Scientist: The target is a SPOR domain-containing protein from Flavobacteriaceae, possibly just one domain of it. Its site mixes aromatic and leucine side chains with charged loops, so how does a helical minibinder of 83 residues cover the greasy parts while satisfying the polar ones?

Target: MKYLGFLLLLISCNSSKDHFTDTLTYSDFERAQYADYYLVIPHKSFVYNDLKNTMLAINDQYHLEIDTMGRYFDKTKQQIVLPEENEDELYRGEYFPRRFESETLSIENAYFYTENTIEPKQYPTEMIVVSGMFANKSKADSLKTVLKGTYPKTYVLKSKIYIGCMH

Starting binder: SRRERRRRYRRFLIRFLHFLLQFAPPEVDPGEIVYHFIYYINRGDLEKFYEYVKENVPMHPRQEENFDRMFRRIREAKEEVEE

Computed backbone of the complex, before any changes:
């Protein structure tokens, strides 16, 4: 499977303004901005296999594509991360989150998408199946309505996501 | 080469700020994070930027582990430039 779009965005953000000067300027970061996205979440769990089974069932029943973006559940780190052999020397073995509008299925670490980060969790990382991530709330609500037929706990999470390109 | 190591280090720094802005809670002003990053990094005070983040950017424990591992990689990249 290919994750070329995800990697190309990372490379694109990083490459074209790299001069030989060591000095950083504010203009290097002027594109910092956030957007609200609406995530459709049919299941959340501390148990990865529950999420995997849900994701596969939704894929089979509703024909939504799965796009893991090369990430997996690491039993030692107890969260979704990029593999250690990923080509990105900074991000390999770490969680690189889904940040783009998409109608694809993935399993994500819940802590990235919550707006409440003042109160750190007292227990292991919760994970979520994300069936879609939309800029348009109506699209998210439509998918939620469809999925609630089989997954009655499906909800929409509003999340403020950093969308800036740091180059 | 030394030039190549400096470019790699600069690339790591920019992408690390991107990581931090992705994970910062909404009550933290992203402009404050960028200001302190530029201020400390341009002065070679990578460790003081680390201290700023620990004091001012609350993080989930798993997110904090990611941050610490990534920061070690940045510190190593800086050391390679200085050799």

Colleague: Every structure and binding outcome here is computed, not measured.

Scientist: The first round is H18→K in the binder's first helix, where histidine rests against target Y162 and M166. How does it look for binding?

Colleague: Poor; predicted binding deteriorates sharply. Lysine touches the same residues, so the contacts don't explain the loss. Its positive charge may be unwelcome here.

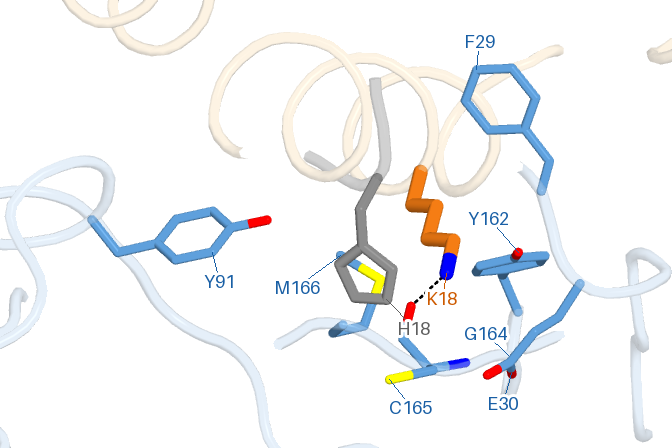
H18→K near target Y162 and M166, with the old side chain gray, the new one orange and target residues blue. The close-ups each come from a single predicted structure, whose polar contacts are dashed; a bond that most other predictions lack is treated as absent in the text.

Scientist: Binder R15, also in helix 1, forms a salt bridge with target D88, and touches and hydrogen-bonds to Y91. What is the expected outcome of R15→F?

Colleague: Likely much impaired, with no reliable bound arrangement. Phenylalanine cannot pair with aspartate, which probably removes an anchor.

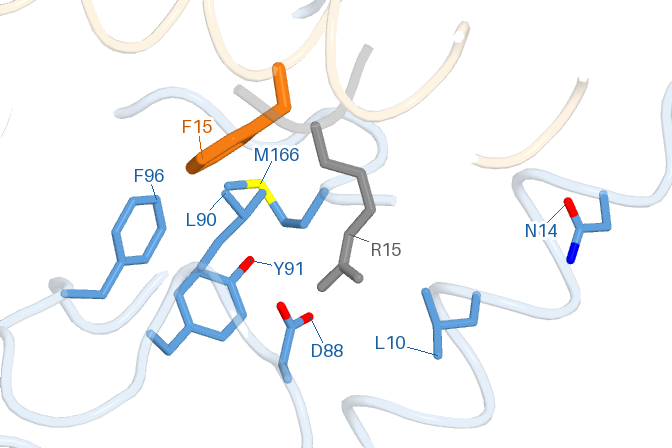
R15→F with target D88, L90 and Y91.

Scientist: In helix 4, binder N66 hydrogen-bonds to target Q79 and Y111. What does N66→Q do to binding strength?

Colleague: Predicted strength increases, and this becomes the parent sequence. Glutamine lies against target E94 and hydrogen-bonds to the Y95 backbone. The extra methylene probably brings its amide within reach of that loop.

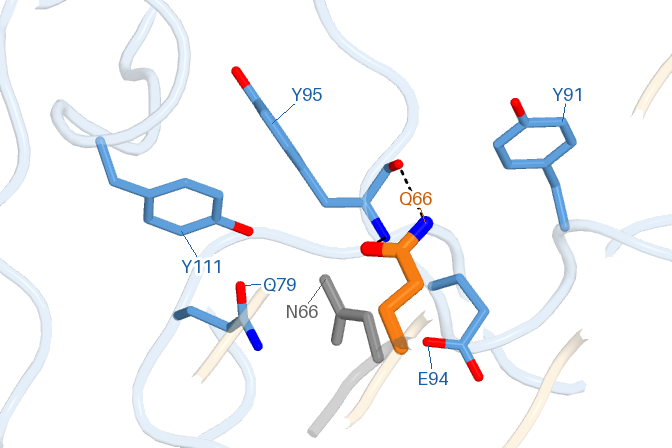
N66→Q with target Q79, E94, Y95 and Y111.

Scientist: Binder I14 leans on target F29 from helix 1. True or false: I14→E is predicted to bind less tightly than the parent sequence.

Colleague: False; modelled binding is roughly equal, and we keep isoleucine. Glutamate still meets target F29, perhaps through its methylenes, leaving the charge in solvent.

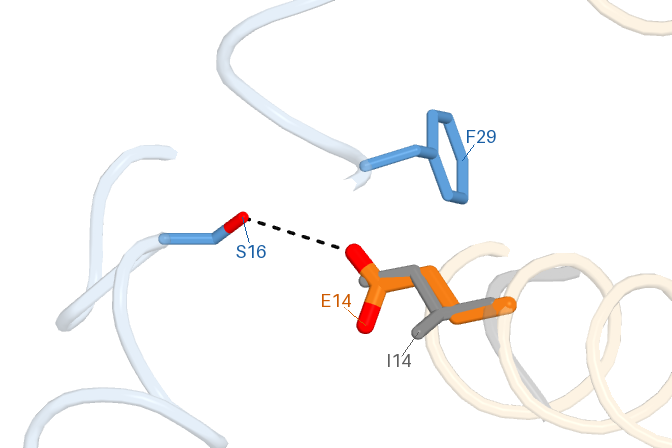
I14→E with target S16 and F29.

Scientist: How does F12→L/Q22→S look? In helix 1, F12 touches target E89 and L90, while Q22 hydrogen-bonds to target Y91 and R99 and contacts F112, Y162 and M166.

Colleague: Promising: predicted binding improves, and both are carried forward. The binder shifts, with L12 against target E89 and S22 against target F112 and Y162. Smaller side chains may let the helix settle differently, but the lost contacts don't explain a gain, and neither substitution is isolated.

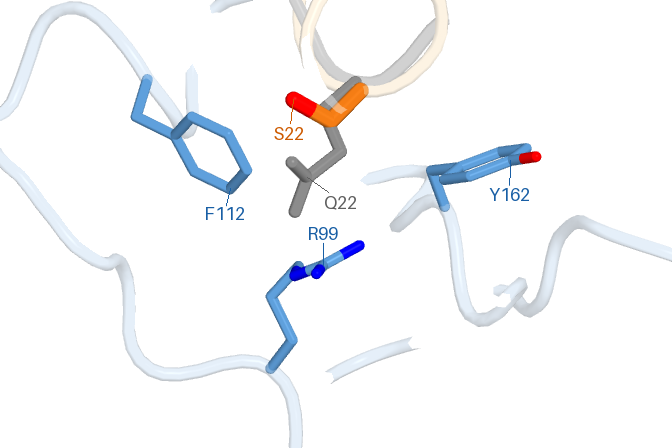
Q22→S with target R99, F112 and Y162, the old binder laid onto the new pose.

Scientist: Binder V34, in helix 2, grazes target F29. Binder R73, in helix 4, pairs with target E94 and hydrogen-bonds to the L90 and R92 backbones. What should we expect from V34→L/R73→G?

Colleague: Binding is likely far weaker. The pose moves and leucine reaches target Y26 and F29, but glycine holds nothing steadily. Losing arginine's bonds and loosening the helix could be responsible, though leucine may contribute.

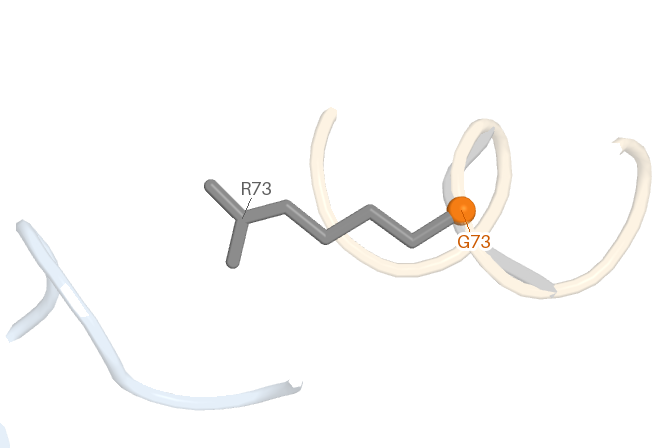
R73→G, the old binder laid onto the new pose, with no target residue close enough to draw.

Scientist: Next is R10→V/R11→N/I14→Y/H18→I, all in helix 1. R10 and I14 currently lack stable contacts, R11 pairs with target E89, and H18 hydrogen-bonds to target Y162 and touches C165. What is the impact?

Colleague: Computed binding strength decreases. The binder repositions, Y14 meets target F29 and H167, and I18 touches target Y162, while V10 and N11 find no lasting partner. The added packing apparently fails to repay the lost polar bonds.

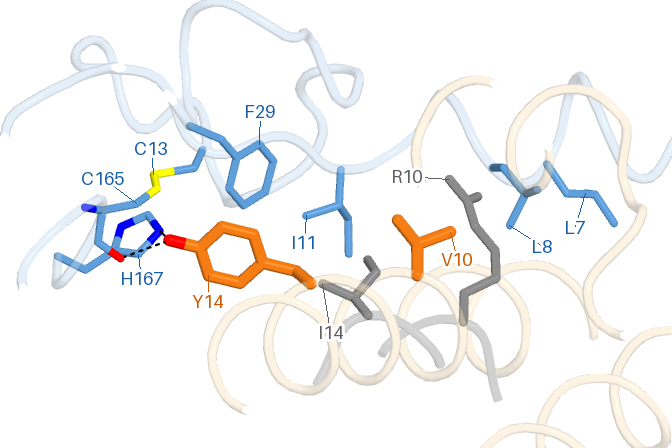
R10→V and I14→Y with target residues including F29, C165 and H167.

Scientist: Consider H18→D/P26→L/Y35→G/R73→K. H18 and R73 have the contacts just described, P26 touches target E115 from the end of helix 1, and Y35 in helix 2 has no steady partner. Is weaker binding predicted, true or false?

Colleague: False; it is predicted to bind more tightly and becomes the parent sequence. In a shifted pose, D18 forms a salt bridge with target R99 and a hydrogen bond with Y91. L26 meets target K160, G35 brushes target Y26, and K73 bonds to the target's E89 backbone and touches L90. Binder L12 and F16 also reach that leucine. The new charge pair is a plausible contributor, but these substitutions arrive together.

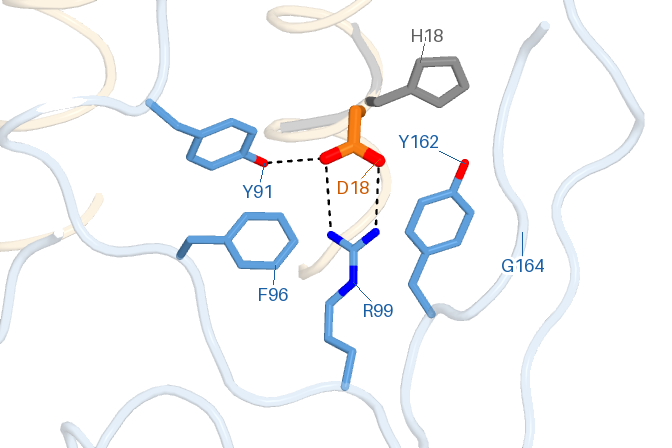
H18→D with target Y91, R99 and Y162, the old binder laid onto the new pose.

Scientist: How about R7→H/R15→Y/R62→L/M70→I? R7 has no stable contact, and R15 holds target D88, L90 and Y91. In helix 4, R62 touches target Y111, and M70 spans target L90, Y91 and E94.

Colleague: Poor; modelled binding falls steeply. L62 adds target Y123 and T125, and H7 skims target H19. However, Y15 only grazes target L90, and I70 loses target Y91. The missing salt bridge to target D88 is a likely cause, consistent with R15→F.

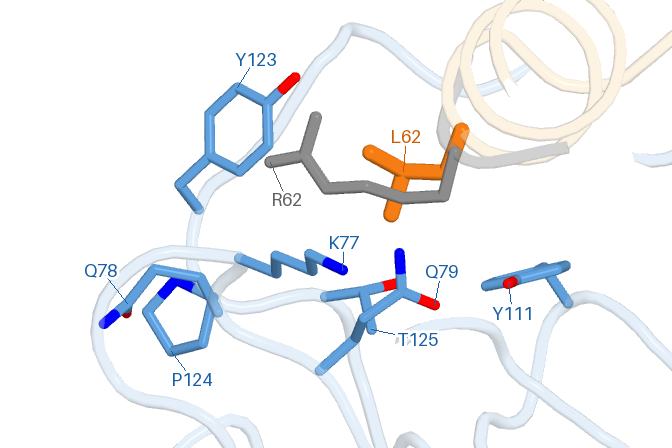
R62→L with target Y111, Y123 and T125.

Scientist: What is expected of D18→T/I41→K/H60→F/E65→W? D18 holds target R99 and Y91, I41 in helix 2 touches target L24, loop residue H60 meets target Y111, and E65 in helix 4 brushes target K77.

Colleague: Likely severely impaired, with no dependable docking. Threonine removes a charge pair and lysine puts charge against a leucine, but the new aromatics could also interfere.

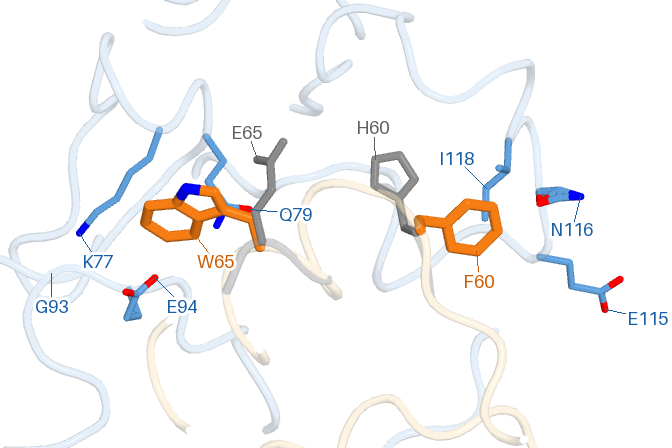
E65→W and H60→F near target K77, Q79 and I118, the variant laid onto the earlier design's pose.

Scientist: Take R8→K/L21→E/P61→Y/Q66→G. In helix 1, R8 pairs with target E89, while L21 touches target Y162 and makes a backbone hydrogen bond to Y34. In helix 4, P61 skims target K121, and Q66 engages target Q79, E94 and Y95. What happens?

Colleague: Predicted strength drops heavily, and the binder's placement is uncertain. Glutamate may be costly to bury among aromatics, and glycine removes the useful amide, though the blame cannot be apportioned.

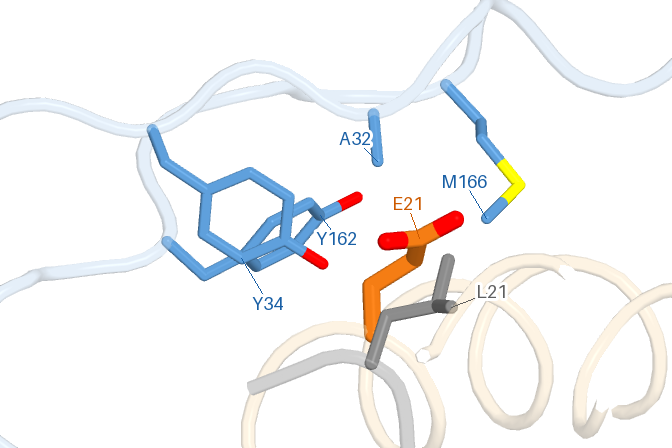
L21→E near target Y34 and Y162, the variant laid onto the earlier design's pose.

Scientist: Binder I14 now grazes target F29, F16 touches target L90, and loop residue V28 has no regular partner. N42, in helix 2, contacts target T23 and L24, bonding to the latter's backbone. True or false: I14→Y/F16→L/V28→K/N42→D weakens predicted binding.

Colleague: False; it is computed to be about equal, so the parent sequence stays. Y14 covers target L24 and F29, L16 scarcely reaches target L90, K28 remains free, and D42 keeps the backbone bond. Small gains and losses may cancel.

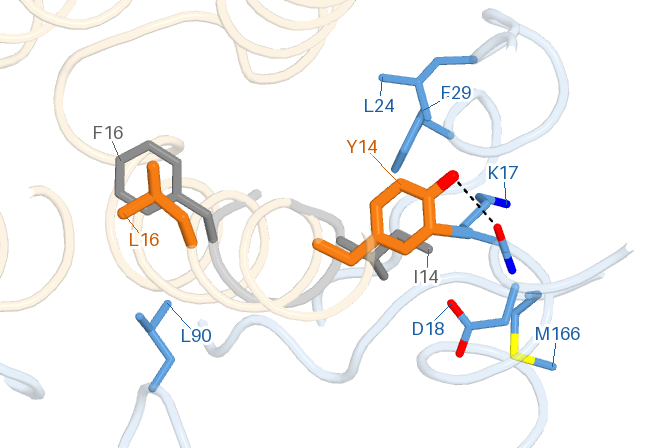
I14→Y and F16→L with target L24, F29 and L90.

Scientist: How does R15→M/Q66→H/M70→V/I74→W look? R15, Q66 and M70 grip the target stretch from D88 to Y95, and I74 in helix 4 touches target L90.

Colleague: Poor; expected binding is far worse. M15 and V70 retain only target L90, and W74 loses steady contact. H66 bonds to the target's L90 backbone and touches Y91 and E94. The grip on this loop seems to loosen, again without the salt bridge to target D88.

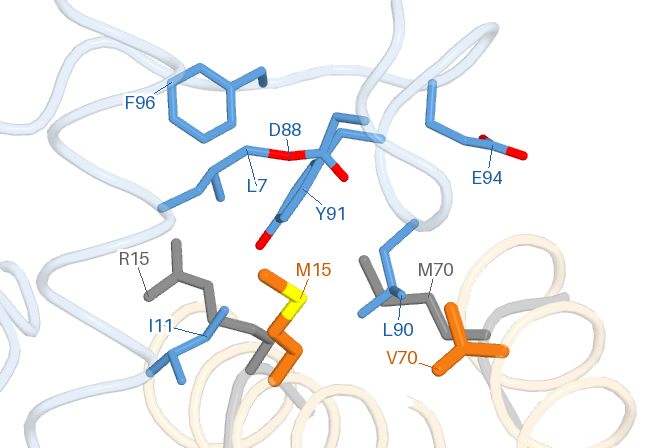
R15→M and M70→V with target D88, L90, Y91 and E94.

Scientist: Binder R10 now pairs with target D28, touches F20 and L24, and bonds to the T21 backbone. What is the forecast for R10→K?

Colleague: Likely comparable to the parent sequence, which we keep. Lysine preserves the target D28 salt bridge and L24 contact, suggesting arginine's other contacts add little.

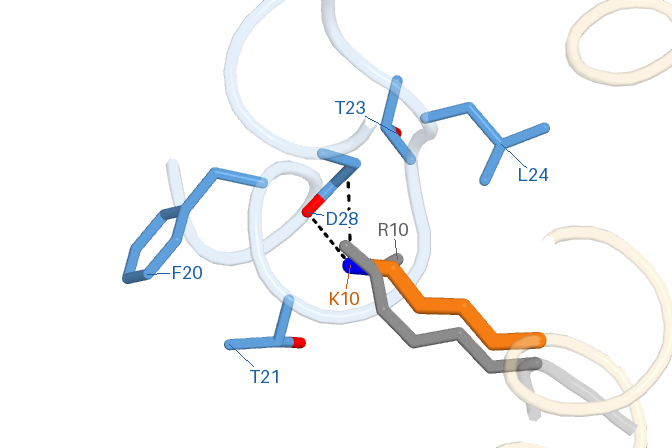
R10→K with target F20, T21, L24 and D28.

Scientist: What is the impact of R7→M/P25→A/M70→Q/K73→H? R7 is unengaged, and P25 in helix 1 rests on target Y34. M70 covers target L90, Y91 and E94, while K73 holds the target's E89 backbone and L90.

Colleague: Modelled strength decreases greatly. M7 gains target F20, but A25 merely brushes target K160. Q70 and H73 contact only target L90, with glutamine bonding to its backbone. Reduced coverage of that loop and of target Y34 may explain it.

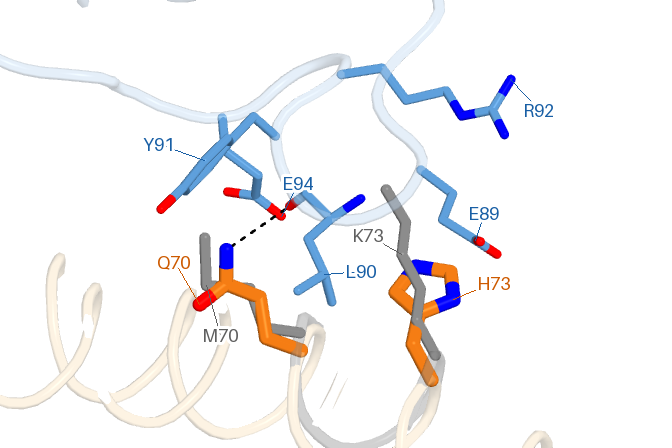
M70→Q and K73→H with target E89, L90, Y91 and E94.

Scientist: Binder D18 bonds to target R99 and Y91. True or false: D18→N is predicted to bind less tightly.

Colleague: True, predicted binding is weaker. Asparagine turns to target Y162 and C165, and binder L12 and F16 lose target L90. Since the shape is nearly unchanged, the negative charge probably matters, which also fits lysine's poor showing here.

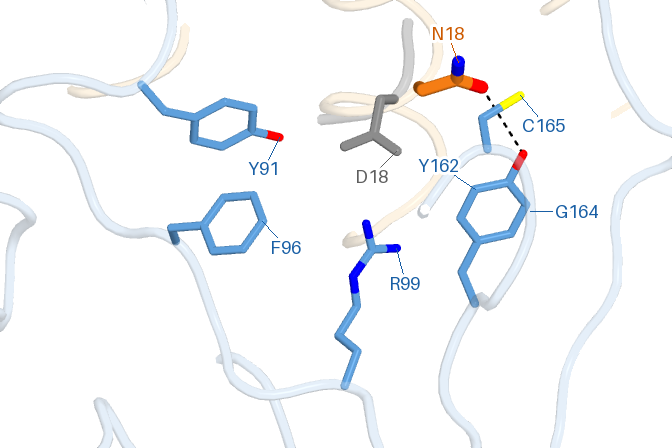
D18→N with target Y91, R99, Y162 and C165.

Scientist: Which design is best overall?

Colleague: The one carrying F12→L/H18→D/Q22→S/P26→L/Y35→G/N66→Q/R73→K. It is predicted to bind far better than the start, with a confidently modelled interface.

Final binder: SRRERRRRYRRLLIRFLDFLLSFAPLEVDPGEIVGHFIYYINRGDLEKFYEYVKENVPMHPRQEEQFDRMFRKIREAKEEVEE

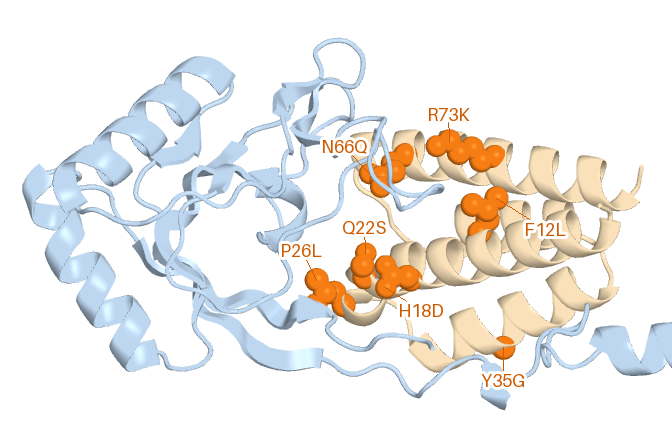
The whole final complex, with the target pale blue, the binder pale orange and side chains that differ from the start as orange spheres.

Scientist: So what does this target want from a binder?

Colleague: The predictions favor arginine at binder position 15 facing target D88, aspartate at 18 facing target R99, and glutamine at 66 reaching the target's Y95 backbone. Single substitutions support each.

Around these, the models favor nonpolar packing: binder L12, M70 and I74 on target L90, binder L21 on target Y162, and binder F37, I38 and I41 over target L24 and F29. Smaller residues at 12 and 22 and a long basic one at 73 also appear suitable, though that evidence comes from combined substitutions. Position 14 is tolerant, and 10 accepts arginine or lysine.

The predictions argue against uncharged replacements at 15 and neutral or positive ones at 18. More tentatively, avoid charge at 21 or 41, glycine at 66 or 73, and replacing methionine at 70.